The target is peptide deformylase.

Target sequence: MNEADFSGAAATAQATPILIAPQAVLRQKGRVVRPEDMAALREGLPGMFAAMYQAPGIGLAAPQIGISMRYAIVDLGEEDAREPIVLINPEIISESEVLHSREEGCLSLPNQYAEVVRPEAVRVRYTSLAGEQIERDVDGLLATCIQHEIDHLDGVLFVDHLSALRRNMILRRLAKEQKAKRG

Starting minibinder sequence: MSRDYSWAEFYRRRIRRRLKKKFGEEKYRRLKSYLDSLGDDEEKLQEFMRFLRERYGIDIFSY

This is the structural model for those sequences.
């Protein structure tokens, strides 16, 4: 079973609920994925991919579905050309000096957007679903996406890259919108 | 080596698909014509995404 198989299984899976800030798990550092975790991890992937695709999103980290473990999924492809990546225990091992600004949003902070400055390129190390250690040089949108998802594994939200004033304004607005939606 | 993604091509392709799903042929062609005029200008493509979100409630993607 490879990434494409689990991405494809999303079509018939029930999407796993995505948690909204300030849920506590979104601020925890996820624990390392071990070999004994892999069966449960694989079992949850169809629902995780379904959650990401239906939102719609291009990335989703395990804490966003309530799992405080170090894995995430990314897919920059479209419905007719899916390109799923499963990042197990990912680490950024080097960053470009060149920075790039992109507007970011997050499935756990609905309707909140801000420009975030990040390295334009990174070298990432991770374990694949097959158990292979992979090192990749990535740039552009893929680099932004991977950095965003790795932040989630450390309990970091995209707003944490902003000034404290802007971050707090966004979080207050989010809380107000979530209260109004419930109420 | 890793696959290189052109971010401009990524934005244009996803925007175009959402426009085609949302609108009738006439409005789609007008918005597509504007989209095509933006070329590879990432700043303008991101502004267009914000416009679509704000004006029409169209969600292109999120992280």
């Amino acid at each position: 079973m490879n990434e494409a198989d689990f991405s494809g299984a999303a079509a018939t899976a029930q999407a796993t609920p995505i948690l909204i800030a300030p849920q506590a798990v979104l601020r925890q550092k996820g624990r390392v994925v071990r070999p004994e975790d892999m069966a449960a991890l694989r079992e949850g992937l169809p629902g995780m991919f379904a959650a990401m695709y239906q939102a719609p999103g291009i990335g989703l980290a395990a804490p966003q579905i309530g799992i405080s473990m170090r894995y995430a999924i990314v897919d920059l492809g479209e419905e007719d050309a899916r390109e799923p990546i499963v990042l197990i225990n990912p680490e950024i091992i080097s960053e470009s000096e060149v920075l790039h600004s992109r507007e970011e949003g997050c499935l756990s902070l609905p309707n909140q957007y801000a420009e975030v400055v990040r390295p334009e390129a990174v070298r990432v190390r991770y374990t694949s679903l097959a158990g292979e250690q992979i090192e990749r040089d990535v740039d552009g949108l893929l680099a932004t996406c991977i950095q965003h998802e790795i932040d989630h594994l450390d309990g970091v939200l995209f707003v944490d890259h902003l000034s404290a004033l802007r971050r707090n304004m966004i979080l207050r607005r989010l809380a107000k919108e979530q209260k109004a939606k419930r109420g | 080596m890793s696959r290189d993604y052109s971010w401009a091509e990524f934005y244009r392709r996803r925007i175009r698909r959402r426009l085609k799903k949302k609108f009738g042929e006439e409005k789609y062609r007008r918005l597509k014509s504007y989209l095509d005029s933006l070329g590879d200008d990432e700043e303008k493509l991101q502004e267009f995404m914000r416009f679509l979100r704000e004006r029409y409630g169209i969600d292109i993607f999120s992280y």

Nothing here was measured: every structure and every effect on binding comes from a predictive model.

## Mutant 1: Y5W and R14Q

Binder Y5, in the N-terminal loop, lies against target L76 and hydrogen-bonds to E83. Binder R14, in helix 1, forms a salt bridge with target E78 and hydrogen-bonds to the G77 backbone.

The pair of swaps is predicted to be neutral, so the starting sequence remains the working design. Both new side chains only graze the target, and binder R17 and R18 lose their salt bridges. New contacts, including binder W7 against target L141, may compensate.

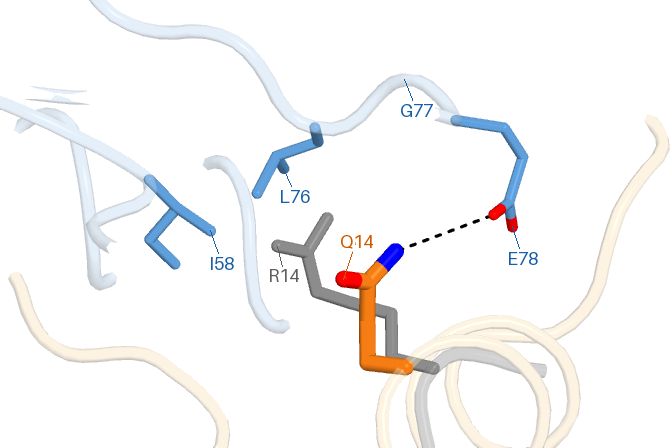
R14Q near target L76, G77 and E78, with the old side chain gray, the new one orange and target residues blue. Here and below, any dashes link polar atoms that lie close in one sampled model; the text counts only contacts that most of the models share.

## Mutant 2: R3Q and R53Q

Binder R3, in the N-terminal loop, has no stable partner. Binder R53, in helix 3, pairs with target E103 and rests against Y113.

This mutant is predicted to be strongly deleterious, and the model cannot place it reliably. Glutamine lacks the charge to form a salt bridge with E103, making position 53 the likelier cause.

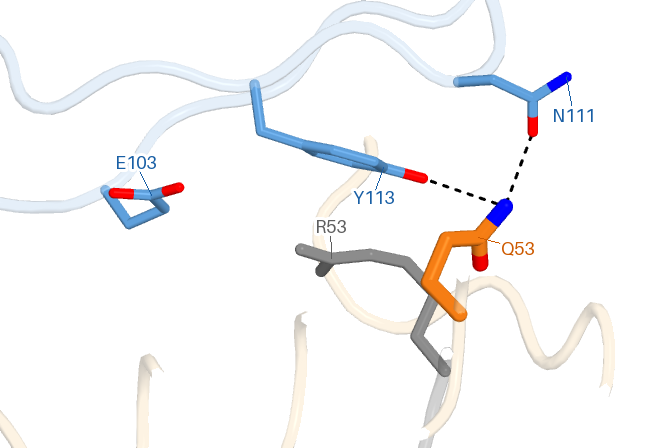
R53Q beside target E103, N111 and Y113.

## Mutant 3: S62I and Y63N

Both swaps fall in the binder's C-terminal tail. S62 hydrogen-bonds to the backbone of target P56, I58, G105 and C106. Y63 nestles among target I58, E104, L141, T144, C145 and H148.

Together they are predicted to be deleterious. No dependable pose emerges, but branched isoleucine may crowd the target backbone, while small, polar asparagine would probably leave the tyrosine's pocket underfilled.

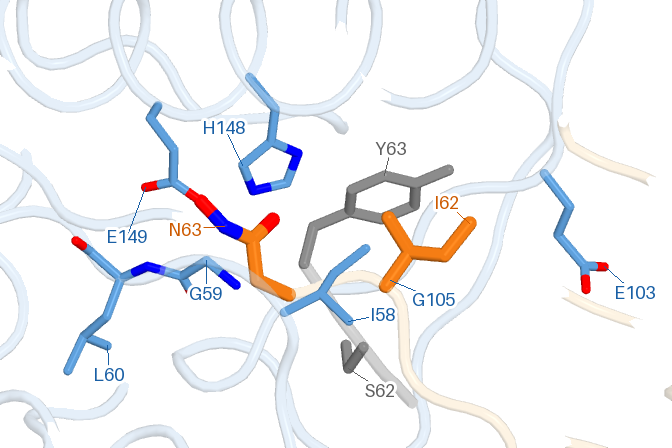
Y63N and S62I among target I58, G105, H148 and E149.

## Mutant 4: R53E and I60V

Binder R53 trades its positive charge, paired with target E103, for a negative one. Tail residue I60, which just brushes target P56, becomes smaller.

The predicted effect is deleterious, and the binding mode is uncertain. Repulsion between the new glutamate and E103 is a plausible cause, although the valine's share is unknown.

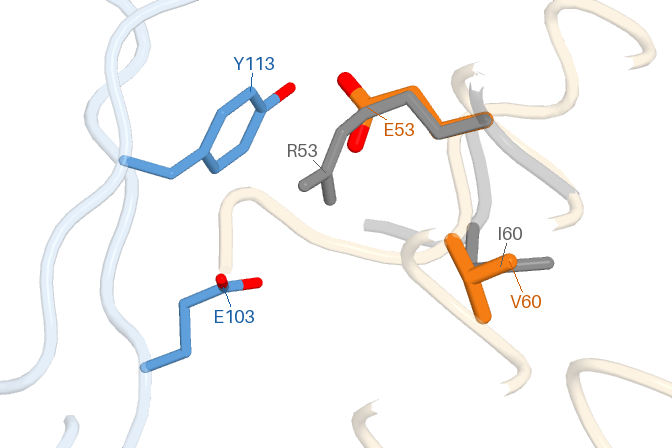
R53E and I60V with target E103 and Y113, the mutant overlaid on the earlier design's pose.

## Mutant 5: R13K, R17Q and R50N

In binder helix 1, R13 skims target L76 and E78, while R17 leans on E78 and pairs with D80. In helix 3, R50 forms a salt bridge with target E103.

The combination is predicted to be deleterious and yields no trustworthy complex. Removing positive charge opposite two acidic patches may be responsible. Mutant 1 tolerated losing the R17 bridge, so suspicion leans toward R50N.

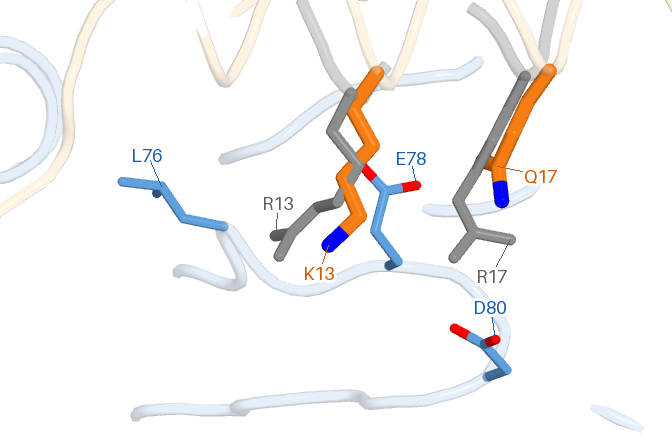
R17Q and R13K facing target L76, E78 and D80.

## Mutant 6: Y5L and R53M

Binder Y5 touches target L76 and E83, and binder R53 touches target E103 and Y113. Both become hydrophobic residues.

A strongly deleterious effect is predicted, with no settled pose. Methionine keeps much of arginine's length but none of its charge. Since every R53 replacement so far accompanies a setback, the salt bridge probably matters.

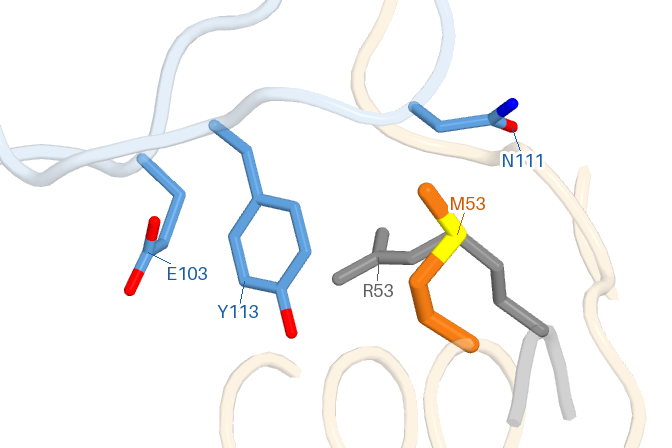
R53M next to target E103, N111 and Y113.

## Mutant 7: R17M and Q46F

Binder R17 forms a salt bridge with target D80, and Q46, in helix 3, hydrogen-bonds to the backbone of target E103.

These swaps are predicted to be deleterious, and the binder's placement is unclear. Both bring hydrophobic side chains to polar partners, which probably suits neither patch.

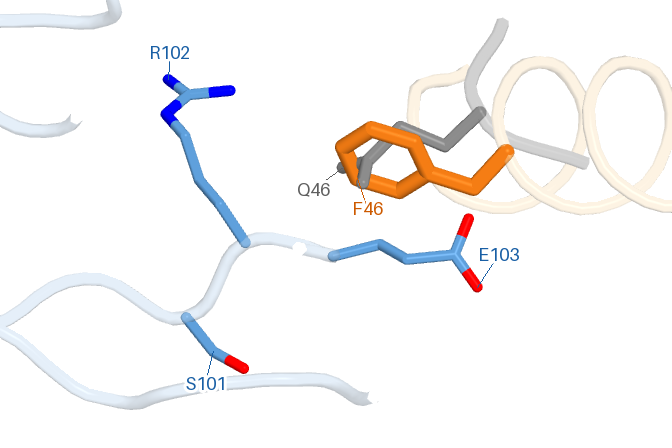
Q46F alongside target S101, R102 and E103.

## Mutant 8: Y5E and Y63M

Binder Y5 sits against target L76 and E83, while binder Y63 occupies the pocket that includes target C145 and H148.

Here the prediction is neutral, and the working design stays as it is. E5 loses steady contact, while binder W7 settles against target L76, G140 and L141. M63 retains most of the tyrosine's contacts and its backbone hydrogen bond to target G105, suggesting that the pocket does not require a ring.

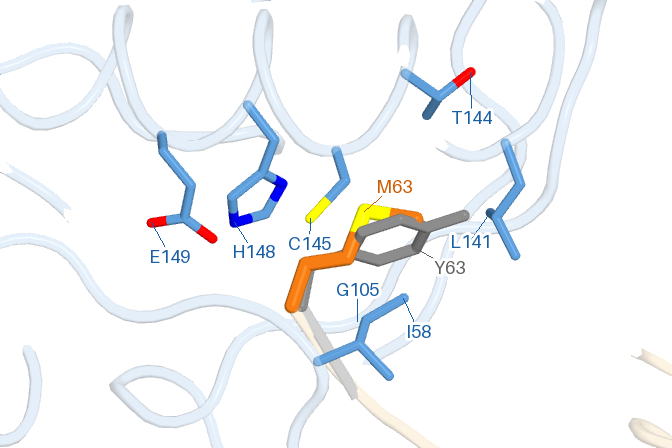
Y63M surrounded by target I58, G105, L141, T144, C145 and H148.

## Mutant 9: S2R, Y5E and Y63F

Binder S2 lightly touches target R136, and Y5 contacts target L76 and E83. Binder Y63, in the pocket by target H148, loses only its hydroxyl.

This mutant is also predicted to be neutral and is not kept. R2 grazes target E83, E5 finds no lasting partner, and the binder M1 backbone gains a hydrogen bond to E83. F63 preserves the pocket contacts, so the hydroxyl appears dispensable.

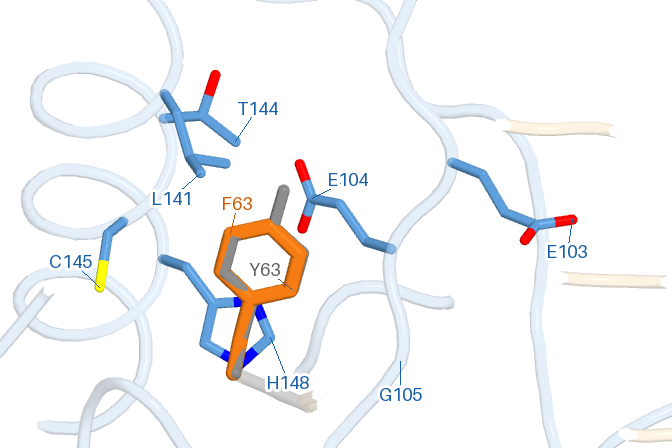
Y63F among target E104, G105, L141, T144, C145 and H148.

## Mutant 10: F10M and E42F

Binder F10, in helix 1, covers target L76 and L141. Binder E42, in helix 3, hydrogen-bonds to target H100 and pairs with R102.

The result is predicted to be deleterious, without a reliable pose to inspect. Flexible methionine may cover the leucines less well than a ring, and phenylalanine cannot reproduce the glutamate's polar bonds.

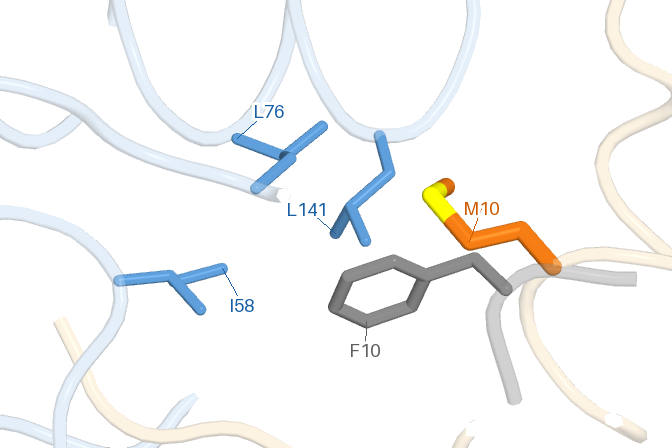
F10M near target I58, L76 and L141.

## Mutant 11: E42A, R50F and S62Y

Binder E42 and R50 form salt bridges with target R102 and E103, respectively. Binder S62 tucks against target L107 and bonds to the nearby backbone.

The three swaps are predicted to be deleterious, leaving the pose unresolved. The lost charges could explain this, as could a tyrosine too bulky for the serine's niche.

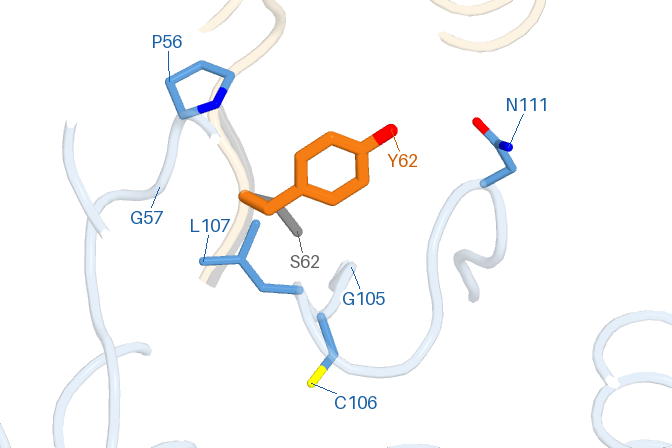
S62Y by target P56, G105, C106 and L107.

## Mutant 12: E42L, R53N and D59N

Binder E42 engages target H100 and R102, and binder R53 engages target E103 and Y113. Tail residue D59 makes only glancing contact with target A55, P56 and Y113.

Again the predicted effect is deleterious, and the model offers no firm placement. The outcome fits a need for arginine at 53, though it cannot be assigned to one swap.

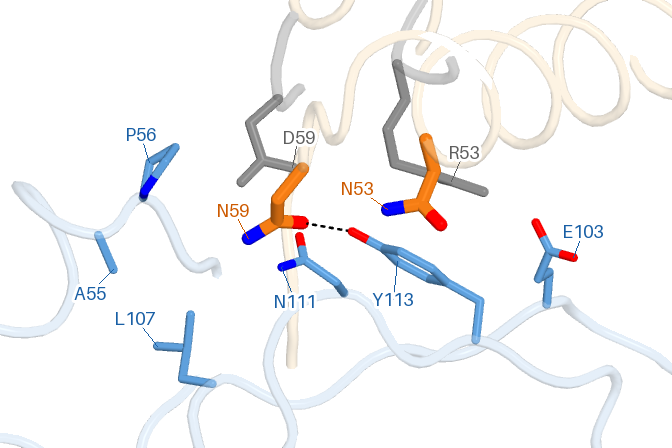
R53N and D59N near target P56, E103 and Y113.

## Mutant 13: R3Y and Q46H

Binder R3 has no regular contact, whereas binder Q46 hydrogen-bonds to the target E103 backbone.

This pairing is predicted to be deleterious, and its pose is doubtful. A rigid histidine may fit poorly where glutamine sat, but the known contacts give no clear explanation.

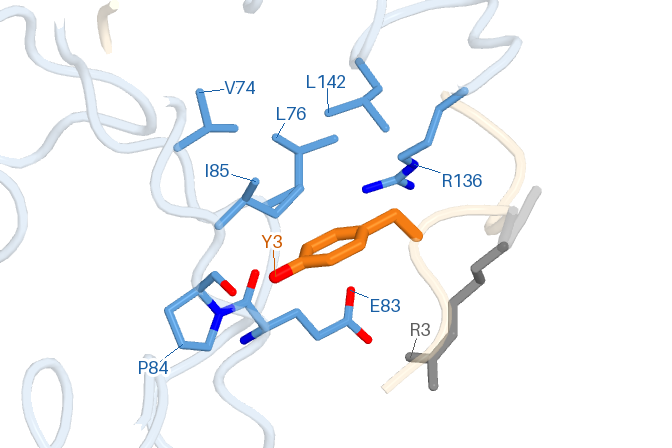
R3Y near target L76, E83, R136 and L142, the mutant overlaid on the earlier design's pose.

## Mutant 14: F10Y, S62N and Y63M

Binder F10 rests on target L76 and L141. Binder S62 bonds to the target backbone around I58 and C106, and Y63 fills the pocket by target C145 and H148.

The set is predicted to be strongly beneficial and becomes the working design. Y10 keeps both leucine contacts and adds a hydrogen bond to the L76 backbone. N62 still bonds to target I58 and C106, and M63 stays in the pocket. Binder W7 gains a hydrogen bond to target D139, while Q46 loses its bond to target E103.

Because Y63M was part of a neutral mutant, F10Y and S62N are the likelier contributors, though neither is tested alone.

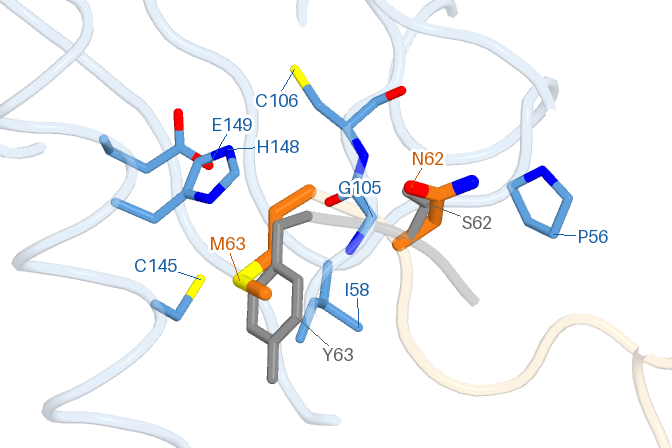
Y63M and S62N among target I58, G105, C106, C145 and H148.

## Mutant 15: I58V and D59V

Both positions lie in the loop leading to the binder's C terminus. Binder I58 has no consistent target contact, and D59 only skims target P56 and Y113.

A strongly beneficial effect is predicted, and both valines join the working design. V58 still has no steady partner and V59 merely grazes Y113. Binder M63 gains contact with target T144 but loses target I58 and its backbone bond to G105. These contacts do not explain the gain, which might reflect a better tail conformation.

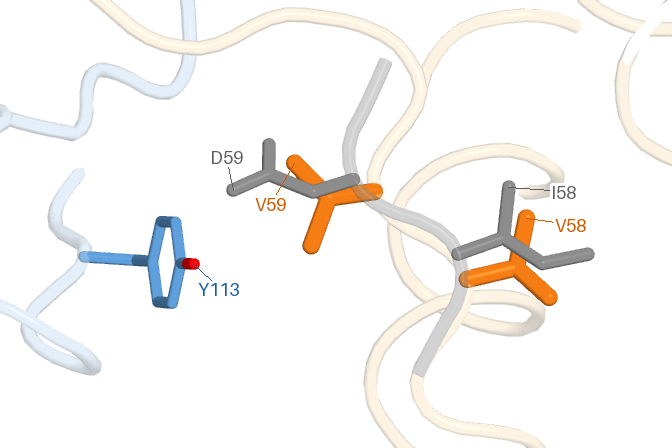
D59V and I58V with target Y113.

## Mutant 16: M1R, Y11F and M63R

In the working design, binder M1 lies against target E83 and L142. Binder Y11, in helix 1, touches target L141 and hydrogen-bonds to R102. Binder M63 sits among target E104, T144, C145 and H148.

This mutant is predicted to be strongly deleterious and is dropped. R1 loses its hold, F11 keeps L141 but cannot bond to R102, and R63 leaves the pocket to brush target L107. The pocket seems to prefer an uncharged, largely hydrophobic occupant, although all three losses may contribute.

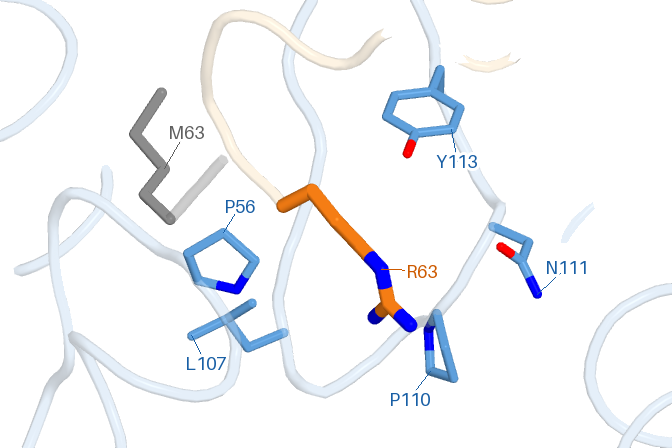
M63R near target L107, P110, N111 and Y113, with the old binder overlaid on the new pose.

## Mutant 17: R14Q, Q46R and F61T

Binder R14 pairs with target E78 and bonds to the L76 backbone. Binder Q46 now only skirts target S101, R102 and E103, while tail residue F61 lies against target I58 and L141.

The prediction is strongly deleterious, with no credible pose. R14Q was tolerated in mutant 1, albeit in another background. Losing the F61 ring, or placing arginine near target R102, is therefore more suspect.

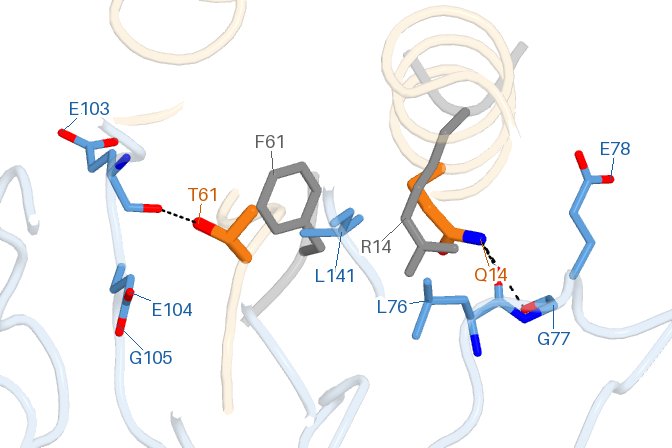
R14Q and F61T with target L76, E78, G105 and L141.

## Mutant 18: R3K, Y11F and N62D

Binder R3 brushes target L76 and E83, and Y11 hydrogen-bonds to target R102. Binder N62 fits against target G105 and L107 and bonds to the I58 and C106 backbone.

These swaps are predicted to be strongly deleterious. K3 grazes target D139, and F11 again lacks the R102 bond. D62 gains a hydrogen bond to target Y113 but loses the one to C106, while binder R17 and R18 lose their bridges to target E78. A charge may be costly in the niche at 62, and Y11F has now appeared in two large setbacks, implicating its hydroxyl.

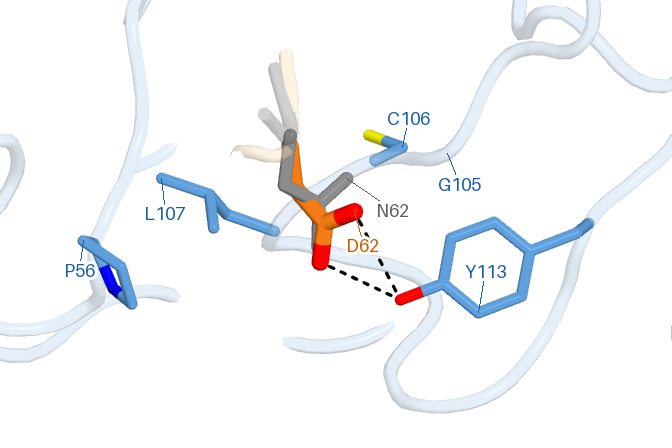
N62D beside target P56, G105, C106, L107 and Y113.

## What the target wants

The best design overall is mutant 15, carrying F10Y, I58V, D59V, S62N and Y63M. It is predicted to be far better than the starting design, with a confidently modelled interface.

Final sequence: MSRDYSWAEYYRRRIRRRLKKKFGEEKYRRLKSYLDSLGDDEEKLQEFMRFLRERYGVVIFNM

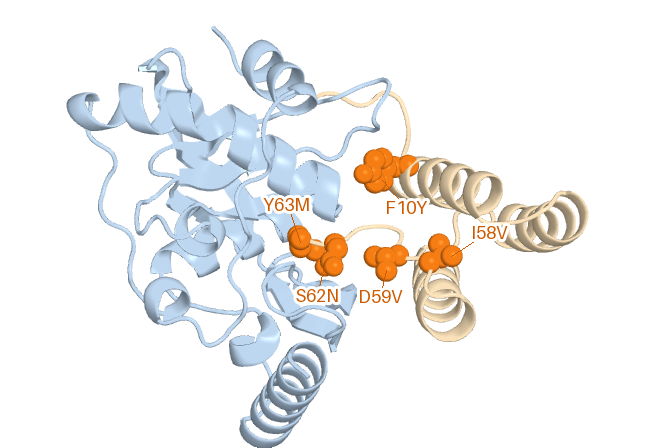
The final complex, with the target pale blue, the binder pale orange and side chains that differ from the start as orange spheres.

The predictions favor aromatic residues at binder positions 7, 10 and 11, covering the hydrophobic patch around target L76 and L141. Ideally these also make hydrogen bonds, as W7 does to target D139, Y10 to the L76 backbone and Y11 to R102.

In the tail, they favor phenylalanine at 61, a small, uncharged polar residue such as asparagine at 62, and methionine or an aromatic ring at 63, in the pocket by target C145 and H148. Valines at 58 and 59 are favored as a pair, for reasons the contacts leave open.

Around these sites, positive charge complements the acidic target. Binder R50 and especially R53 appear important opposite target E103. R14, R17 and R18 face the patch formed by target E78 and D80, though their bridges seem more expendable, and position 5 accepts quite different side chains.

The predictions argue against removing the charge at 53, dropping the hydroxyl at 11, placing bulky hydrophobic or acidic residues at 62, or putting asparagine or arginine at 63. Mutants altering E42 or Q46 also fare poorly, although neither anchors the final interface. Since every mutant combines swaps, each of these preferences is an inference.